# Designing a minibinder against an abortive infection protein-like domain

The target was the abortive infection protein-like C-terminal domain-containing protein from Alphaproteobacteria.

Target sequence: MLEATMRTILHEFGTSSVESLGFSELTSKCFVELGLQGSEAPKSAAEGKVRKMADYAKKIIIVANELRNLVGTGHGKVVGTEDELSSLDASMIASNGMILSAWLIRVAESRDPQESLV

Starting binder: MSESEEERRERRMERLVGRVAEIMAEEVKGWSEEGKEFFEEVADRLERTPLAKADRALRHLIRRFKKVLAES

Here is the predicted structure of the unmutated complex.
Amino acid sequence: MLEATMRTILHEFGTSSVESLGFSELTSKCFVELGLQGSEAPKSAAEGKVRKMADYAKKIIIVANELRNLVGTGHGKVVGTEDELSSLDASMIASNGMILSAWLIRVAESRDPQESLV
Amino acid sequence: MSESEEERRERRMERLVGRVAEIMAEEVKGWSEEGKEFFEEVADRLERTPLAKADRALRHLIRRFKKVLAES
């Protein structure tokens, strides 16, 4: 769901060739486009903390994708294999995937695509 | 046209969620029945939380994803 969400957001903001991006590049480009990542100083201490939280969320997204690749499916729970996830860990990843997807949609919803012209 | 900014944002959110649901409809075709049942349980639990009641995007995303799972 996270991958689908990030591709959808980038397509909405006019990014071409979204289908050719690797997961790490997709995530970074989505976060830059949404203003969650950048080289400019934050405008306030509160904005600085929000950017730090977004950086942690990005790392969670990347590690979750690495876990998906290690268990070899990326399409639901895999049971009875050497690389099986526990039910608790699988539930945490699935729940966080949906929560973070909703968060990214809300960030995209609040952002005017025209504001990103600079 | 007298559509409020909130109505425009709601329609934009719904469009984004709908697009995600279309992609997920294709993706879930490759899932096991156990995987589908697991995600349906997770979605049901999240839908009942105060978080889903407060977050329209999460509520719409859960609803559309449950429909995708049911139709797969």
């Amino acid at each position: 769901m996270l991958e689908a969400t990030m591709r959808t957001i980038l397509h909405e903001f006019g990014t071409s060739s979204v289908e050719s991006l690797g997961f790490s590049e997709l995530t970074s480009k989505c976060f830059v486009e949404l203003g969650l990542q950048g080289s400019e100083a934050p405008k306030s201490a509160a904005e600085g903390k929000v950017r730090k939280m977004a950086d942690y969320a990005k790392k969670i997204i990347i590690v979750a994708n690495e876990l998906r690749n290690l268990v070899g499916t990326g399409h639901g729970k895999v049971v009875g294999t050497e690389d099986e996830l526990s039910s608790l860990d699988a539930s945490m990843i699935a729940s966080n995937g949906m929560i973070l997807s909703a968060w990214l949609i809300r960030v995209a919803e609040s952002r005017d695509p025209q504001e990103s012209l600079v | 046209m007298s559509e409020s900014e909130e109505e425009r944002r709601e329609r934009r959110m719904e469009r984004l969620v709908g697009r995600v649901a279309e992609i997920m409809a294709e993706e879930v075709k490759g899932w096991s029945e156990e995987g589908k049942e697991f995600f349906e349980e997770v979605a049901d639990r999240l839908e009942r939380t105060p978080l889903a009641k407060a977050d329209r995007a999460l509520r719409h995303l859960i609803r559309r994803f449950k429909k995708v799972l049911a139709e797969s």

All structures and outcomes here are computed predictions, and none has been tested experimentally.

## 1. Positions 32 and 61

The first variant changed the binder from S to R at position 32 and L to K at position 61. S32, in a loop, grazed target K77, while L61, on helix 4, nestled against target M1, S101, A102 and I105.

It underperformed the starting baseline in silico by a wide margin. No reliable binding arrangement emerged, possibly because lysine brought a charge into a largely nonpolar patch.

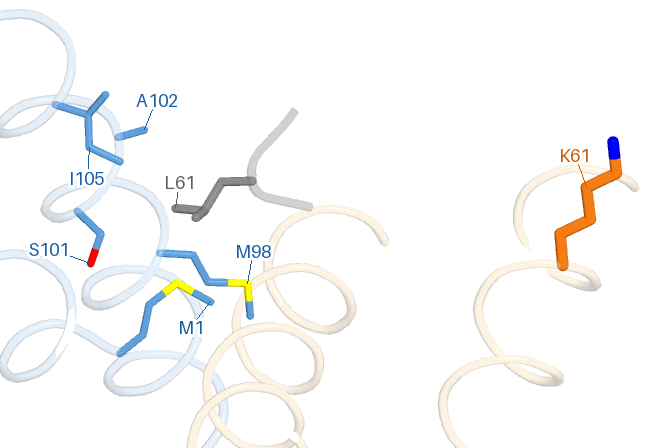
L to K at position 61, overlaid on the earlier pose, with the old side chain gray, the new one orange, and target M1, M98, S101, A102 and I105 blue. These views use one predicted model apiece and draw its polar contacts as dashes; the text follows the consensus of the predictions, so the two can differ.

## 2. Positions 16 and 58

Next came L to M at position 16 and L to W at position 58. L16 had touched target E12 and I105, and L58 target M98, I99 and A102.

This pair greatly underperformed in silico. M16 met target T8, A108 and E109, while W58 lost target M98. Binder L51 and A57 also lost contacts, suggesting that the bulky tryptophan crowded its neighbors.

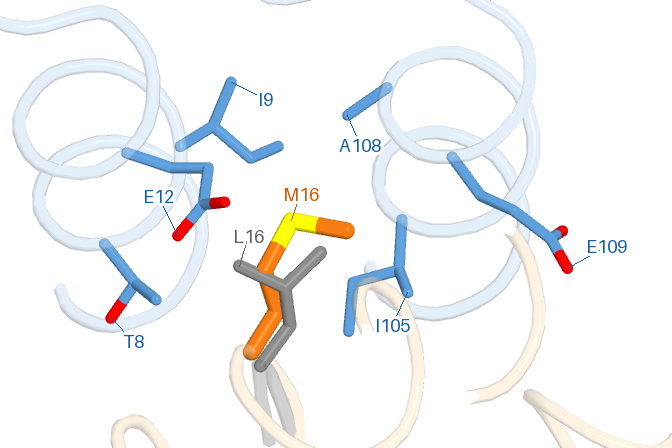
L to M at position 16, near target T8, E12, I105, A108 and E109.

## 3. Positions 14 and 35

This variant combined E to K at position 14 with G to K at position 35. Neither original residue consistently touched the target.

It outperformed the baseline in silico, and both mutations were kept. The lysines made no stable contacts either, so contacts did not explain the gain. Replacing a flexible glycine may have steadied helix 2.

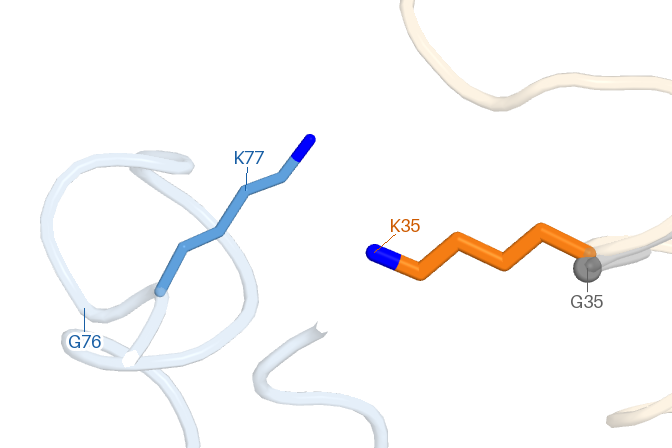
G to K at position 35, near target G76 and K77.

## 4. Positions 12 and 23

Helix 1 received R to L at position 12 and I to R at position 23. R12 had hydrogen-bonded to the target backbone at A108, E109 and R111, while I23 touched target A4.

The variant outperformed in silico and became the baseline. L12 lay against target E12, E109 and D112. R23 kept target A4, reached R7, hydrogen-bonded to T8 and formed a salt bridge with E19. Arginine's reach to polar partners may have helped, though neither mutation was tested alone.

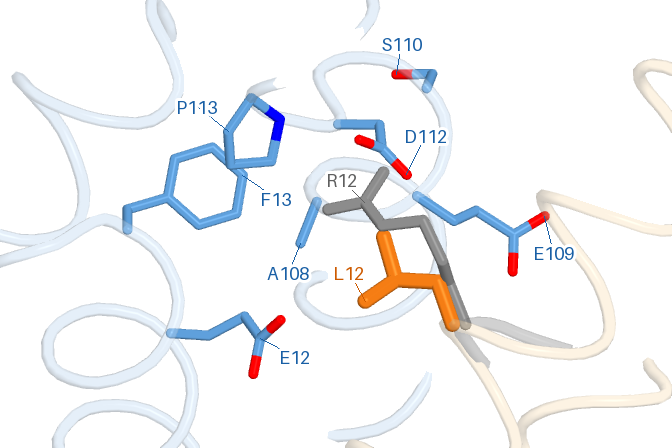
R to L at position 12, near target E12, A108, E109 and D112.

## 5. Positions 5 and 24

The mutations were E to Y at position 5 and M to V at position 24. E5 had sat near the target's similarly charged E115, and M24 spanned target M1 and A4.

In silico, the result underperformed. Y5 only brushed target S110, and V24 lost target A4. Shorter reach and valine's weaker helix preference perhaps outweighed any relief from charge repulsion.

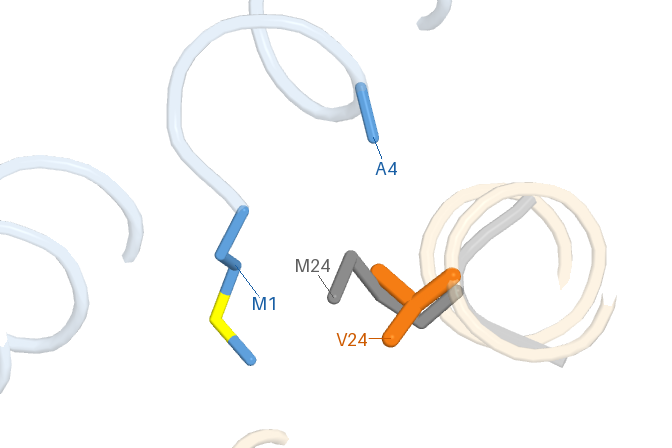
M to V at position 24, beside target M1 and A4.

## 6. Positions 8 and 55

R to K at position 8 accompanied D to Y at position 55. Both original residues formed salt bridges, R8 with target D112 and D55 with target R106.

The combination underperformed in silico. K8 had no lasting contact, while Y55 leaned on target A102 and R106 and hydrogen-bonded to the backbone of A102 and W103. Those contacts apparently could not replace the lost charge pairing.

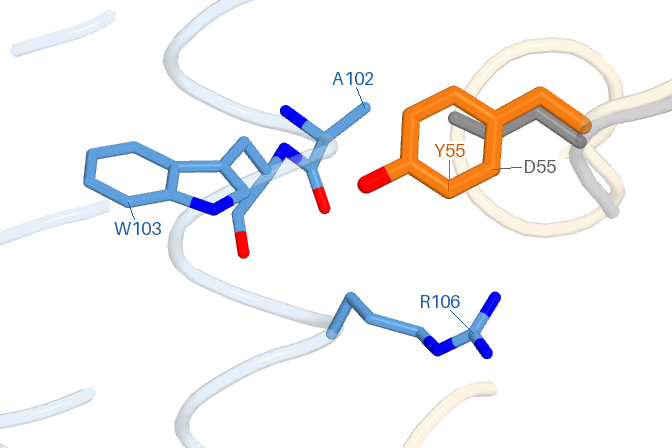
D to Y at position 55, beside target A102, W103 and R106.

## 7. Positions 19 and 51

This variant carried R to Y at position 19 and L to M at position 51. R19 had rested on target T8, and L51 on target I99.

It roughly matched the baseline in silico and was not kept. M51 preserved its predecessor's contact. Y19 added target E12 as binder L12 lost it, possibly an even trade.

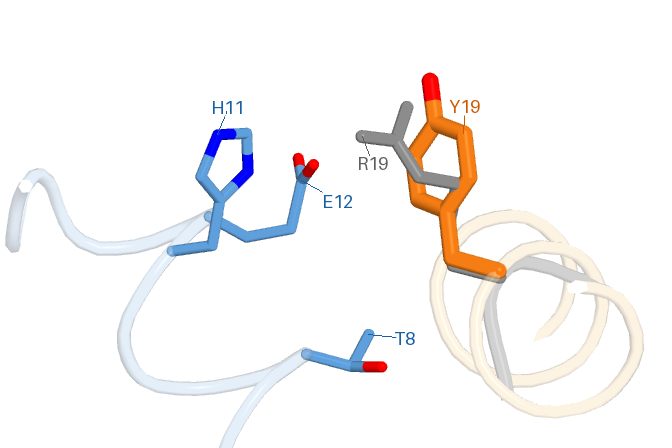
R to Y at position 19, near target T8, H11 and E12.

## 8. Positions 43 and 61

A to I at position 43 was paired with L to A at position 61. A43 had touched target M98, and L61 target M1, S101, A102 and I105.

The variant underperformed in silico. I43 still met target M98, but A61 only skimmed target M1. Alanine was probably too small to fill the space leucine left.

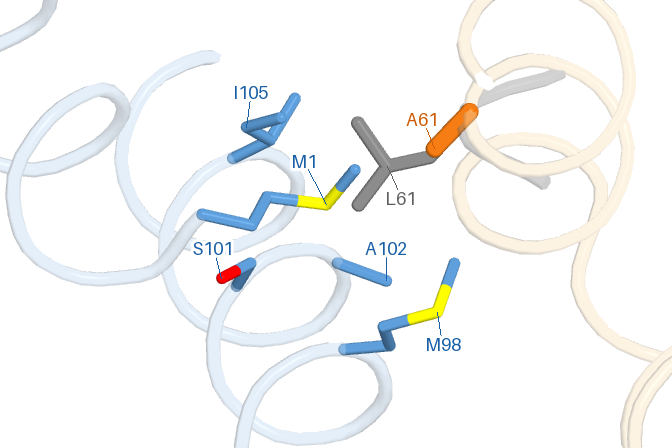
L to A at position 61, among target M1, M98, S101, A102 and I105.

## 9. Positions 12 and 61

Here the mutations were L to Q at position 12 and L to E at position 61. L12 had contacted target E12, E109 and D112, while L61 occupied the patch around target M1 and I105.

This variant fell far behind, underperforming in silico with no dependable model of the complex. As with lysine, burying a charge at position 61 was a plausible cause, though Q12 may have contributed.

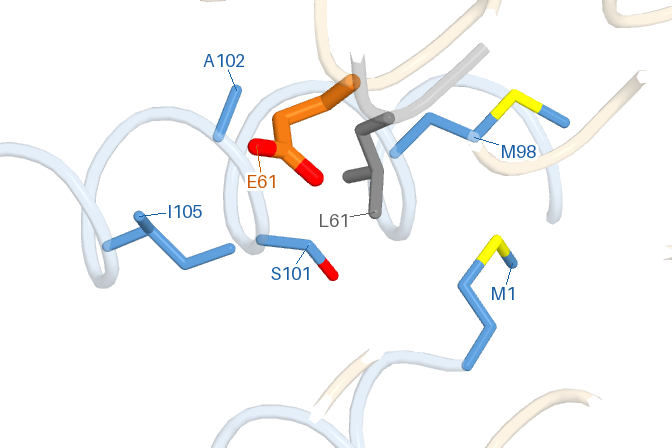
L to E at position 61, with target M1, M98, S101, A102 and I105.

## 10. Positions 23 and 39

R to L at position 23 came with F to S at position 39. R23 had engaged target A4, R7, T8 and E19, and F39 touched target A94.

Performance in silico was about level, so the baseline stayed. L23 retained only target A4, and S39 had no regular partner. Neither arginine's polar bonds nor the aromatic ring seemed essential, although opposing effects could have canceled.

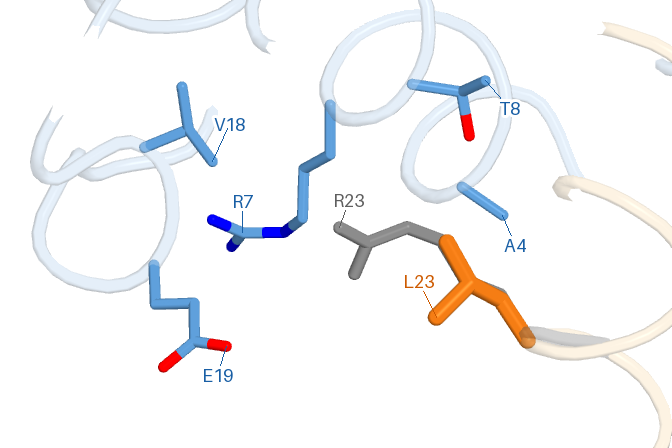
R to L at position 23, near target A4, R7, T8 and E19.

## 11. Positions 20 and 39

The next pair was V to I at position 20 and F to E at position 39. V20 had sat against target A4, T5 and T8, and F39 against target A94.

Together they outperformed in silico and entered the baseline. I20 kept valine's contacts and added target I105, while E39 only grazed target A94. Binder E27 gained a salt bridge with target R68, and binder L16 shifted from target I105 to T8 and I9. The benefit may have come from this broader resettling of helix 1.

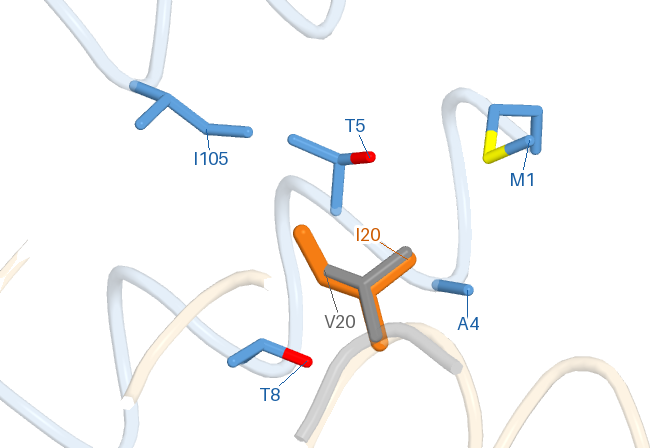
V to I at position 20, among target A4, T5, T8 and I105.

## 12. Positions 42 and 65

This variant introduced V to Y at position 42 and F to V at position 65. V42 had fitted among target S91, A94, S95 and M98, while F65 covered target M1 and M98.

It underperformed heavily in silico. Y42 hydrogen-bonded to target S95 but lost M98, V65 scarcely reached either methionine, and binder E27 lost its salt bridge. One site was probably overfilled and the other underfilled.

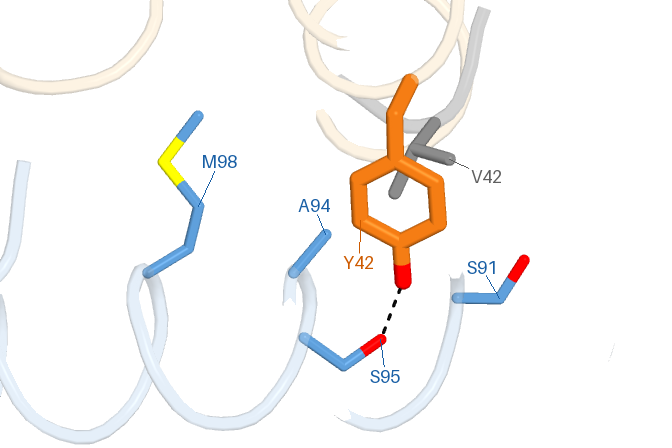
V to Y at position 42, among target S91, A94, S95 and M98.

## 13. Positions 44 and 59

D to S at position 44 and R to L at position 59 replaced residues with no persistent target contact.

The variant was on par with the baseline in silico and was set aside. Neither new residue engaged the target, which likely explained the tolerance.

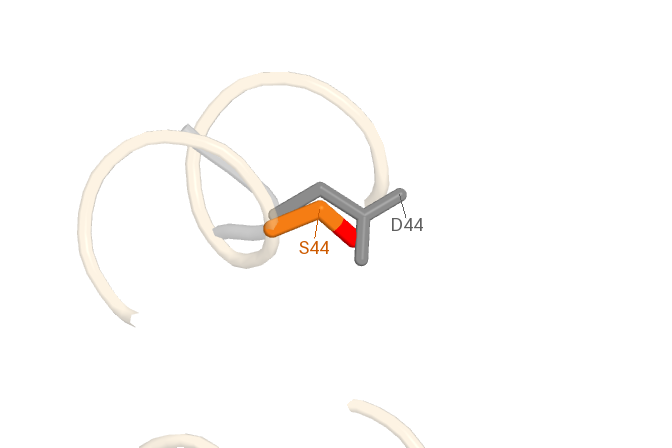
D to S at position 44, with no target residue close enough to draw.

## 14. Positions 11 and 19

R to L at position 11 joined R to Y at position 19. R11 had no regular partner, and R19 touched target T8.

The result was roughly a tie in silico, leaving the baseline unchanged. L11 stayed clear of the target. Y19 traded target T8 for E12, which binder L12 again lost, hinting that the two competed for it.

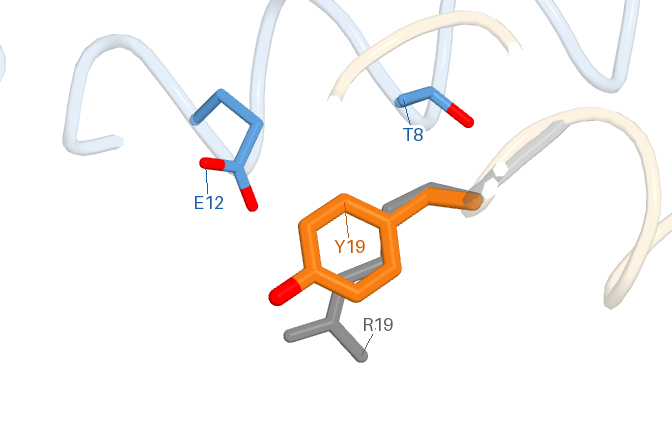
R to Y at position 19, beside target T8 and E12.

## 15. Positions 8 and 20

The mutations were R to K at position 8 and I to V at position 20. R8 had paired with target D112 and touched E115, while I20 contacted target A4, T5, T8 and I105.

This variant ran about even in silico and was not adopted. K8 only brushed target D112. V20 lost target I105, but binder L16 regained it, suggesting that a neighbor could cover for the smaller side chain.

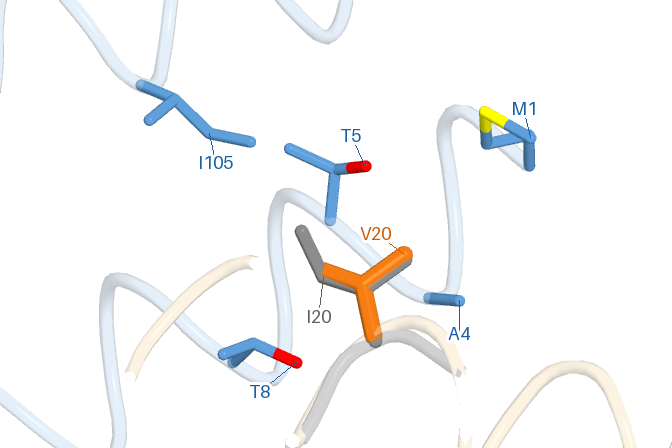
I to V at position 20, among target A4, T5, T8 and I105.

## 16. Positions 38 and 43

Helix 2 received F to Q at position 38 and A to S at position 43. F38 had lain across target A90 and S91, and A43 against target M98.

The pair underperformed in silico. Q38 and S43 made only glancing contact with target A90 and M98, respectively. Polar side chains probably suited this mostly nonpolar surface less well.

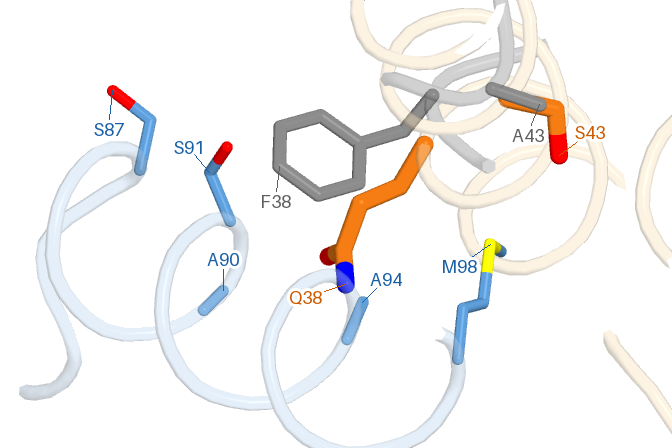
F to Q at position 38 and A to S at position 43, near target A90, S91, A94 and M98.

## 17. Positions 8 and 11

R to K at position 8 was combined with R to G at position 11. R8 had engaged target D112 and E115, whereas R11 lacked a stable contact.

In silico, this variant underperformed. Neither new residue held a target contact. Because K8 had been tolerated in variant 15, glycine loosening helix 1 was a reasonable suspect, perhaps alongside the lost salt bridge.

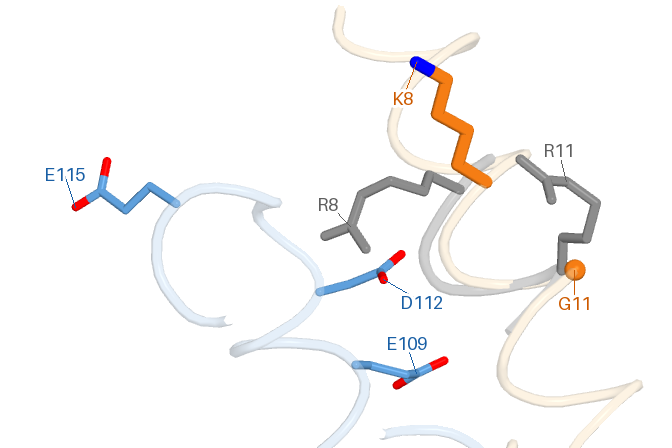
R to K at position 8 and R to G at position 11, near target E109, D112 and E115.

## The final design

Variant 11 was the overall best and far outperformed the starting binder in silico. It carried E to K at position 14, G to K at position 35, R to L at position 12, I to R at position 23, V to I at position 20 and F to E at position 39.

Final binder: MSESEEERRERLMKRLVGRIAERMAEEVKGWSEEKKEFEEEVADRLERTPLAKADRALRHLIRRFKKVLAES

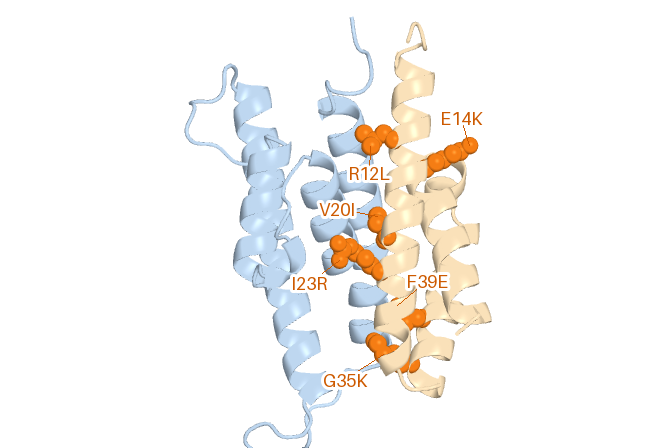
The final complex, with the target pale blue, the binder pale orange and the mutated side chains as orange spheres.

## What this target wants from a binder

The predictions favored closely fitted nonpolar side chains around target M1, M98 and I99, supplied by binder M24, V42, A43, L46, L58, L61 and F65, with F38 covering target A90. On binder helix 1, they favored leucine at 16 and either isoleucine or valine at 20.

Around that core, the best model paired binder R8, R15, R23, E27 and D55 with target D112, E12, E19, R68 and R106, respectively, although the bridges from positions 8 and 23 appeared dispensable. Binder position 12 accepted leucine, and position 39 accepted polar residues.

Because mutations came in pairs, individual effects remained inferences. Still, the predictions argued against charge or a tiny side chain at binder position 61, large aromatics at 42 and 58, smaller residues at 24 and 65, polar replacements at 38 and 43, losing the acid at 55, and glycine within helix 1.